Mutating a minibinder against the LexA repressor

The target was the LexA repressor from a Xanthomonadales bacterium: MQNDAALTRAQYRLLSALRQWQEDGGNPPTLAQLCDYLGLRSKGSMHKQVQALVDAGLVEPMAGLARGVRLTAAAQDARPTLPLLGRIAAGRPIEATFDSERIDIPPSLCPRGHAYVLEVRGESMIDAGILDGDRVIIDADRQARRGDIVVALIDGREATLKRLGRVGPPLVLEAANPNYPAQILDPARVQFQGVLHALWRQY

The starting binder was: SGKTFEEIAAETSEEAAEKRIPAHQYDALEKLLKERLEKEKYTKPVTLAELLQFFQLDKKMDKEMEAEEAAEEAAQ

Here is the predicted structure of the unmutated complex.
């Protein structure tokens, strides 16, 4: 985990791409395939980024590059983690935890972008299958679109989990519960903090 | 101290940039913010909304610094 904290954004994006490639069942990618996947033109730049992951113990040494770029056994065994930042509920602000708790995430549920976890409180989204106590993975880099379930910050004061309806004007945020009326807002009052990617529930 | 959450958050984002803490390191950013809130003796509970607003501010600051560094490297 300390080595992940030291990576640049480009290096972290490369690591995430390698993990996704493995999750998709693909053979280890070549440098050329990684360049194409990540939109980079230079194999030299890609080689430098891969070497940084080798130096961090996350990728096998490049002597075997004929077989493609491979995660080390340690990197394959390390489950991705995401920070639990707090609880989200309709109506009342919930205090941030300031807890460094990280939650193990199955690789298949980990989004490509920057992400965080929230715990759902309340019933405003029950008709979307989101229950009190659920943990949700929020993709902070994904652009919100009509139909997405989003974390929305209203007037800089209220963070809420809702389905995005009409984007605007007016902007419509919809609960998935008939006891919670839709909010009809000026788009200028709303900042999106990410899009719901996945959730899980323990019994 | 009389500093507002917004003032402390802005100072925290500047410190994070100086320390090169990447914007995707939410737990590192949260820890730094907590340390500065304690240093400033900020006693009000911080809401999730405020924390997410700080992350948006830091994300903007980090993008501005990346653009400046890229422009400086291109000028060399």

All structures were modeled, so every effect on binding is a prediction rather than a measurement.

The first mutant changed the binder's tyrosine 26 to phenylalanine, proline 45 to tyrosine and glutamine 53 to methionine. On the target, Tyr26 had touched Pro83, His114, Ala115 and Tyr116, while the proline met Glu95 and the glutamine Leu153. The combination seemed to hurt predicted binding badly. The mutant could not be placed reliably, leaving the cause unclear.

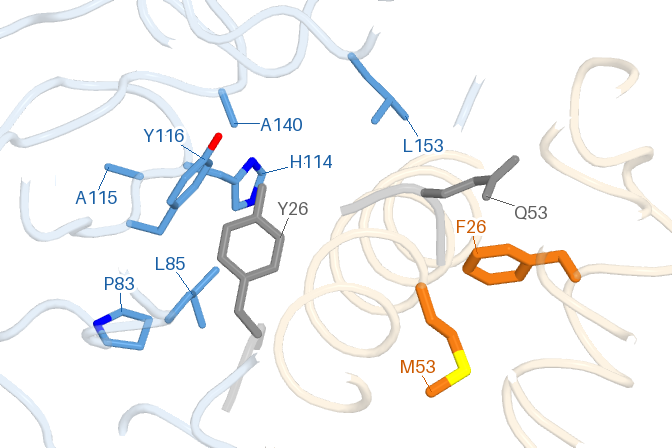
Tyrosine 26 to phenylalanine and glutamine 53 to methionine, overlaid on the parent's pose near target Tyr116 and Leu153 (old side chains gray, new orange, target blue). Each close-up shows one of several predicted models, with close polar atoms joined by dashes; a bond that most other predictions lack is treated as absent in the text.

Next came serine 13 to alanine and leucine 51 to methionine. Ser13 had no stable contact, and Leu51 touched target Ala96. Predicted binding held roughly steady, so the parent sequence stayed. Met51 also reached target Phe98, but binder Glu30 lost its hydrogen bond to that residue's backbone, perhaps offsetting the gain.

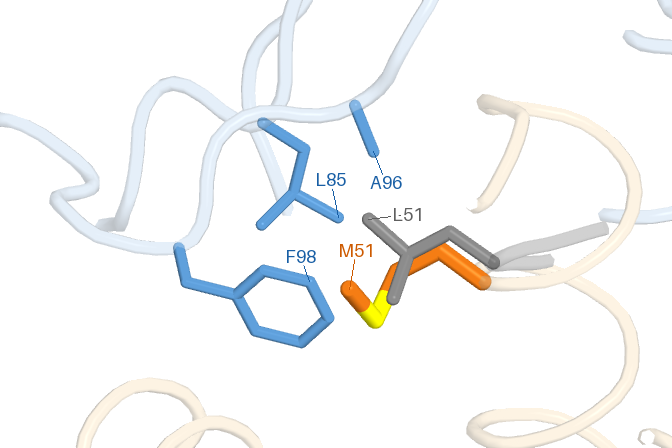
Leucine 51 to methionine, beside target Ala96 and Phe98.

Proline 22 to glutamate, glutamine 25 to lysine and threonine 47 to leucine altered the binder's loops. The proline had grazed target Leu7 and Arg9, and the others touched target Ala5 and Pro93, respectively. This binder was predicted to bind far less tightly. No dependable arrangement emerged to explain why.

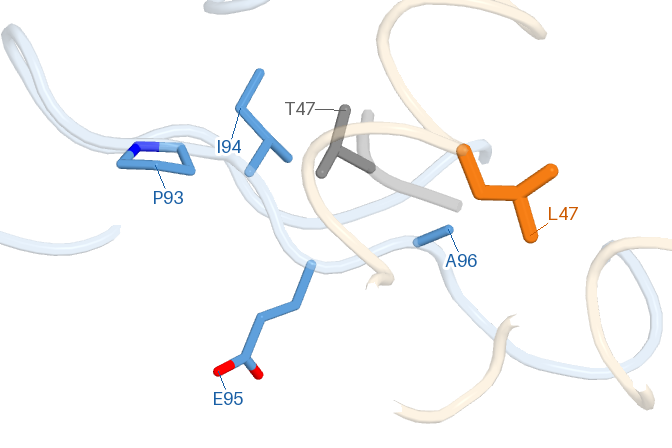
Threonine 47 to leucine, beside target Pro93 through Ala96.

Another mutant combined leucine 48 to valine, leucine 52 to isoleucine and lysine 59 to tyrosine. Leu48 had packed against target Leu85, Ile88 and Leu118, and Leu52 against target Tyr116 and Gln193; Lys59 bonded to target Ala140 and Asp141. The modeled grip held about level, and the mutations were not kept. Val48 retained a backbone hydrogen bond to target Ile94, Ile52 picked up target Leu118, and Tyr59 hydrogen-bonded to target Asp141, suggesting that contacts were merely redistributed.

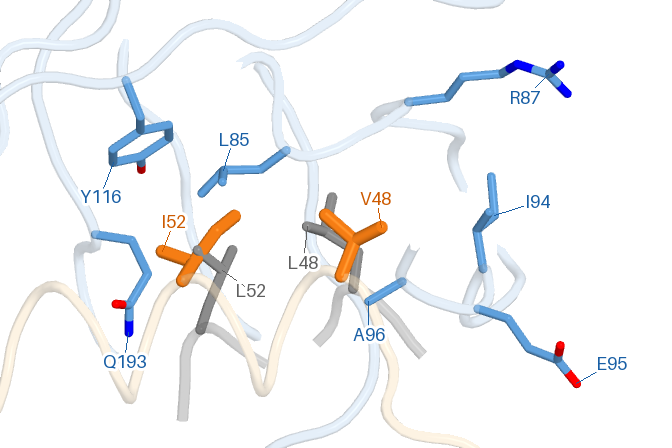
Leucine 48 to valine and leucine 52 to isoleucine, near target Leu85, Ile94 and Tyr116.

Leucine 33 to methionine and leucine 52 to lysine replaced residues resting on target Phe98 and on target Tyr116 and Gln193, respectively. The pair was a large predicted setback. No reliable complex emerged; putting a charge in a largely hydrophobic site may have contributed.

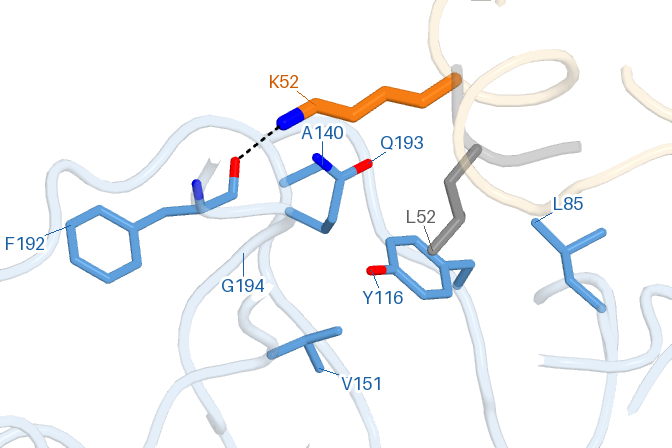
Leucine 52 to lysine, near target Tyr116, Val151 and Gln193.

Serine 13 to alanine and leucine 51 to methionine returned with glutamine 56 to asparagine. Gln56 had touched target Gln193 and hydrogen-bonded to the neighboring Phe192 backbone. This mutant was expected to bind more avidly and became the parent sequence. Met51 again reached target Phe98, and Asn56 hydrogen-bonded to target Gln193. Since the other mutations had been neutral together, the shorter amide probably made the difference.

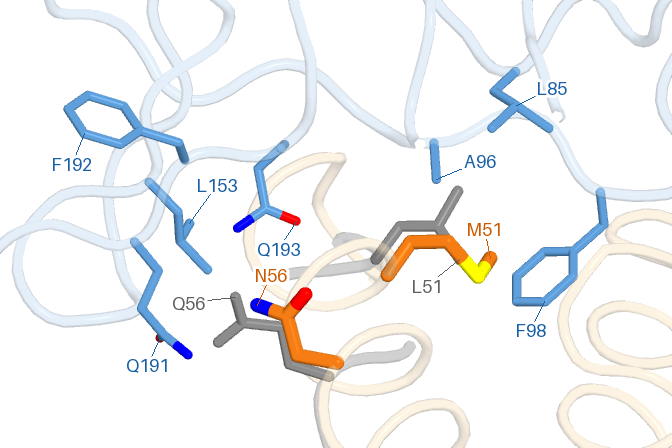
Glutamine 56 to asparagine and leucine 51 to methionine, near target Gln193 and Phe98.

Leucine 37 to methionine came with aspartate 58 to asparagine. Leu37 had rested on target Phe98, while Asp58 lacked a lasting partner. The pair seemed to help predicted binding and was carried forward. Met37 kept the same contact, and binder Gln53 gained one with target Leu153. Flexible methionine may suit the aromatic ring, but neither mutation was tested alone.

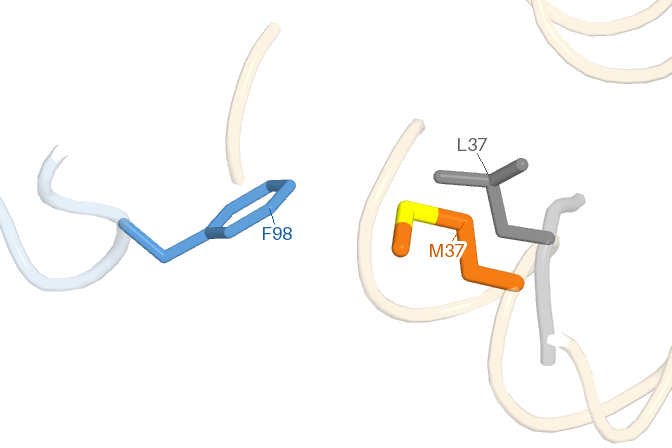
Leucine 37 to methionine, beside target Phe98.

Glutamate 18 to lysine reversed a charge in the binder's first helix, at a position without stable target contact. Predicted binding improved greatly, and the mutation joined the parent sequence. Lys18 had no stable contact either, but His24 and Gln25 gained hydrogen bonds to the backbone of target Asp4 and Leu7, and Tyr26 reached target Leu82. The effect was presumably indirect, through overall charge or the position of the following loop.

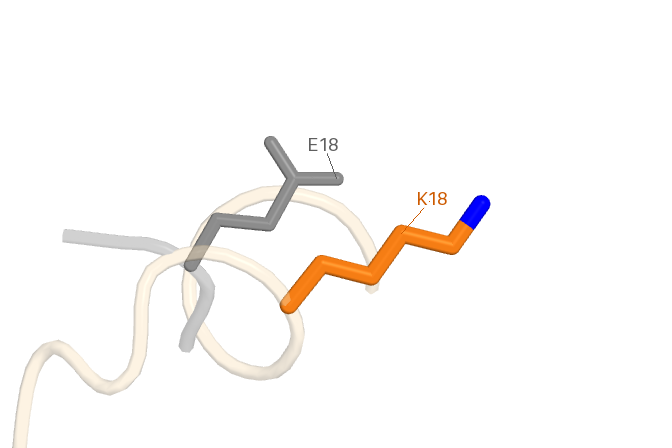
Glutamate 18 to lysine, with no target residue near enough to draw.

Phenylalanine 55 to threonine, asparagine 56 to serine and glutamate 73 to alanine followed. On the target, the phenylalanine had covered Leu85, His114, Ala115, Tyr116 and Ala140, the asparagine now only brushed Gln193, and the glutamate hydrogen-bonded to Ser45. The modeled hold loosened sharply. Ser56 bonded to target Gln193, but Thr55 and Ala73 scarcely reached the target. Losing the broad aromatic contact plausibly contributed.

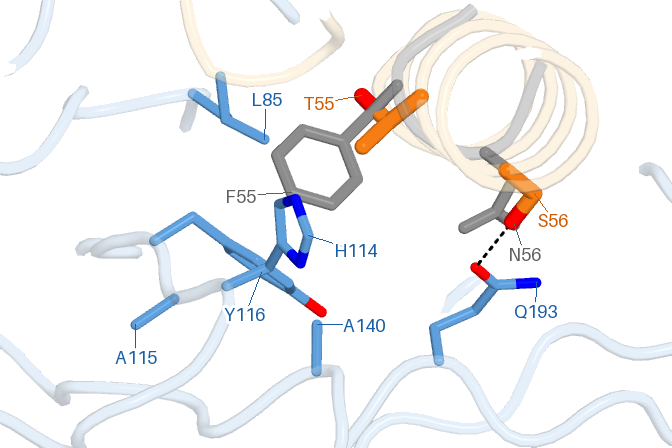
Phenylalanine 55 to threonine and asparagine 56 to serine, near target Leu85, Tyr116 and Gln193.

The next mutant carried tyrosine 26 to valine, glutamate 30 to tyrosine and glutamate 73 to isoleucine. Tyr26 had touched target Leu82, Pro83 and Arg102, Glu30 bonded to target Ser100 and Arg102, and Glu73 to target Ser45. This was a major predicted setback. Val26 kept only target Pro83, and the salt bridges from binder positions 27 and 30 to target Arg102 vanished, suggesting that both packing and charge pairing suffered.

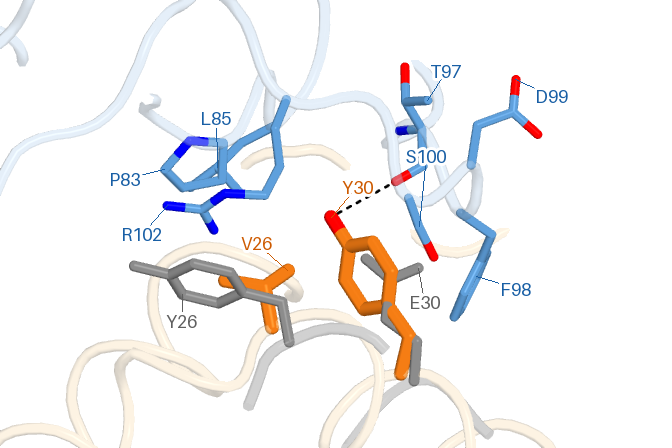
Glutamate 30 to tyrosine and tyrosine 26 to valine, near target Pro83, Ser100 and Arg102.

Glutamine 25 to glutamate accompanied leucine 52 to methionine and glutamine 53 to arginine. Gln25 had hydrogen-bonded to the backbone of target Ala5 and Leu7, Leu52 touched target Tyr116, and Gln53 skimmed target Gly156. The mutant was expected to bind far less avidly. Met52 and Arg53 added contacts, but Glu25 made no hydrogen bonds, possibly because a carboxylate cannot donate them as an amide can.

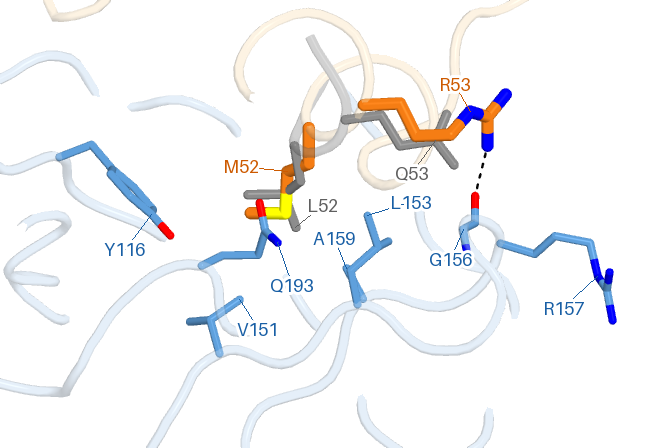
Leucine 52 to methionine and glutamine 53 to arginine, near target Tyr116, Val151 and Gly156.

Glutamine 25 to asparagine, alone, shortened that same backbone-binding side chain. It seemed to hurt predicted binding severely. Asn25 still touched target Ala5 but lost the hydrogen bonds, so the position apparently needed glutamine's reach as well as its amide.

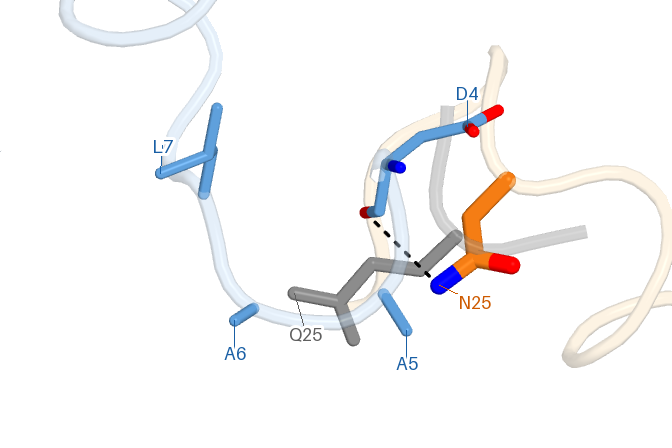
Glutamine 25 to asparagine, beside target Asp4 through Leu7.

Tyrosine 26 to phenylalanine was then combined with leucine 48 to phenylalanine and leucine 52 to asparagine. The old residues had packed around target Pro83, Leu85 and Tyr116, respectively. Predicted binding deteriorated greatly. Without a trustworthy placement, crowding at position 48 and lost hydrophobic packing at 52 remained guesses.

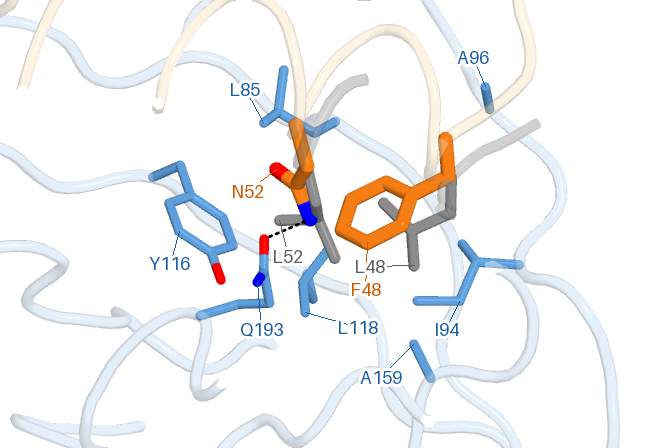
Leucine 48 to phenylalanine and leucine 52 to asparagine, near target Leu85, Tyr116 and Leu118.

Alanine 49 to glutamine enlarged a residue lying against target Arg157. The binder was then predicted to bind much less tightly. Gln49 added contacts with target Leu153 and Glu158 and bonded to the target's Arg157 backbone, yet binder His24 lost its bonds to target Asp4 and Leu7. The extra bulk may have shifted the whole binder.

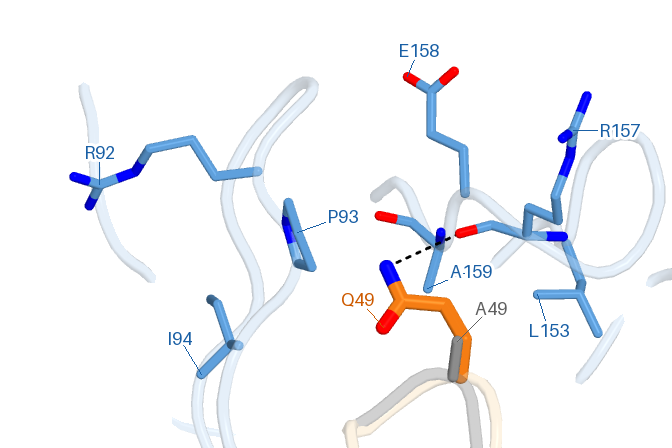
Alanine 49 to glutamine, near target Leu153, Arg157 and Glu158.

Proline 22 to serine was paired with lysine 59 to glutamate. Pro22 had rested on target Arg9, and Lys59 on target His114 and Ala140. The computed hold loosened greatly. Glu59 formed a salt bridge with target Arg9 but sat near target Asp141, while binder His24 and Gln25 lost hydrogen bonds. Charge repulsion and a floppier loop were both plausible causes.

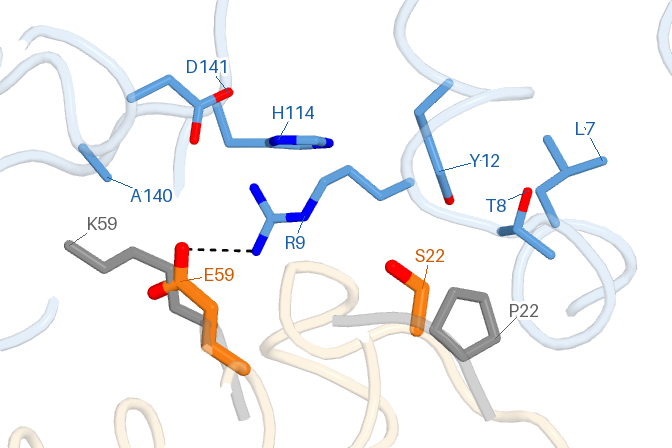
Lysine 59 to glutamate and proline 22 to serine, near target Arg9 and Asp141.

Methionine 51 to leucine and asparagine 56 to glutamine restored starting residues. Met51 had touched target Ala96 and Phe98, and Asn56 grazed target Gln193. The reversal was a large predicted setback. Leu51 lost target Phe98, and Gln56 made only glancing contact. This fitted the earlier preference for asparagine, though local contacts hardly explained the size.

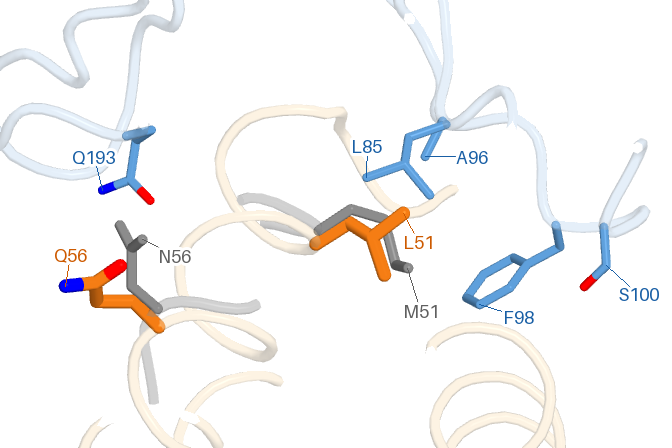
Methionine 51 to leucine and asparagine 56 to glutamine, near target Phe98 and Gln193.

Leucine 33 to tyrosine and valine 46 to glutamine both replaced neighbors of target Phe98. This mutant was expected to bind much less avidly. Tyr33 stayed on the ring, whereas Gln46 left it while keeping a backbone bond to target Ala96. A polar side chain probably suited this hydrophobic cluster poorly.

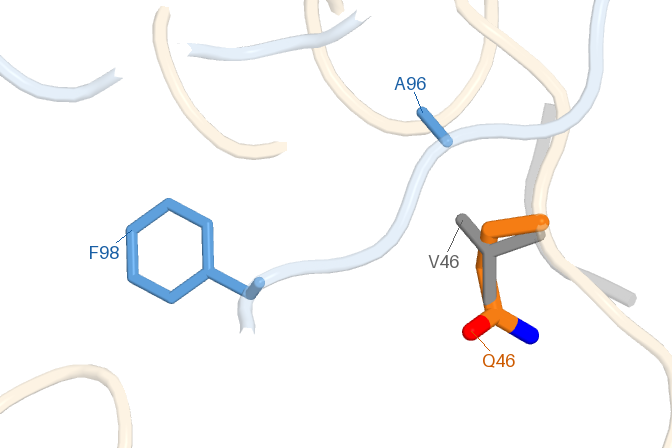
Valine 46 to glutamine, beside target Ala96 and Phe98.

Tyrosine 26 to tryptophan came with methionine 51 to valine and glutamate 73 to histidine. On the target, the tyrosine had met Leu82, Pro83 and Arg102, the methionine Ala96 and Phe98, and the glutamate Ser45. Together they seemed to matter little for predicted binding and were not kept. Trp26 packed against target Pro83 and Leu85 and bonded to target Ser100, Val51 met target Leu85, and His73 made a backbone hydrogen bond with target Arg41, perhaps compensating for the lost contacts.

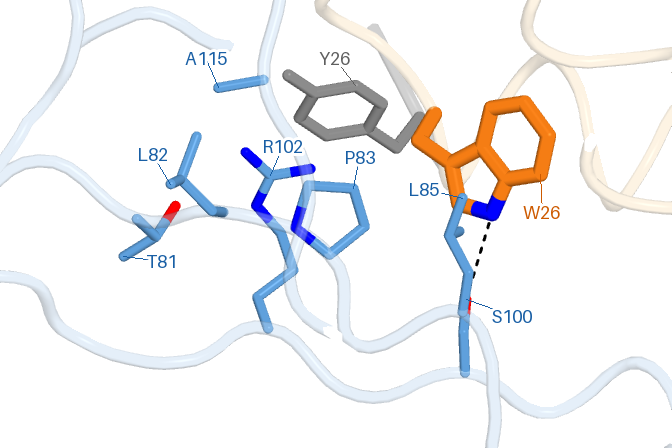
Tyrosine 26 to tryptophan, near target Pro83, Leu85 and Ser100.

The best design carried Ala13, Lys18, Met37, Met51, Asn56 and Asn58, and was predicted to bind far better than the start: SGKTFEEIAAETAEEAAKKRIPAHQYDALEKLLKERMEKEKYTKPVTLAEMLQFFNLNKKMDKEMEAEEAAEEAAQ

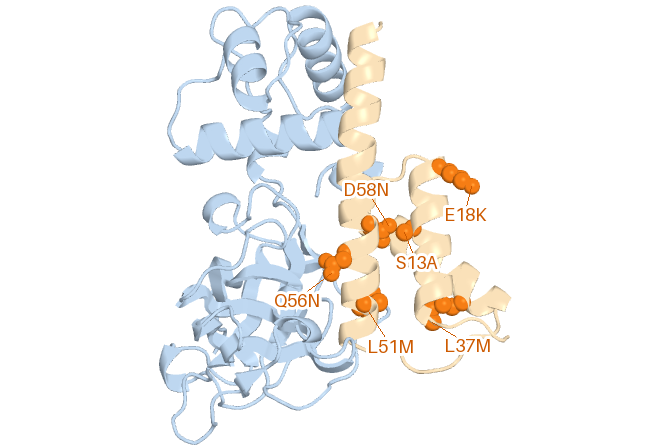
The final complex, with the target pale blue, the binder pale orange and mutated side chains as orange spheres.

Overall, the predictions favored a hydrophobic center: binder Leu33, Met37, Val46 and Met51 around target Phe98, and binder Leu48, Leu52 and Phe55 across the target's Leu85 and Tyr116 surface. Around it, they favored glutamine at binder position 25, tyrosine or possibly tryptophan at 26, small alanine at 49, asparagine at 56 and, away from the interface, lysine at 18. Acidic binder residues faced the target's arginines: Asp27 and Glu30 at Arg102, Asp62 and Glu69 at Arg9, and Glu66 at Arg13.

The clearest changes to avoid in the binder were shortening Gln25 and enlarging Ala49 to glutamine. Combined mutations also argued, less decisively, against polar residues at 46, 52 and 55, an acid at 59, and losing the acid at 30.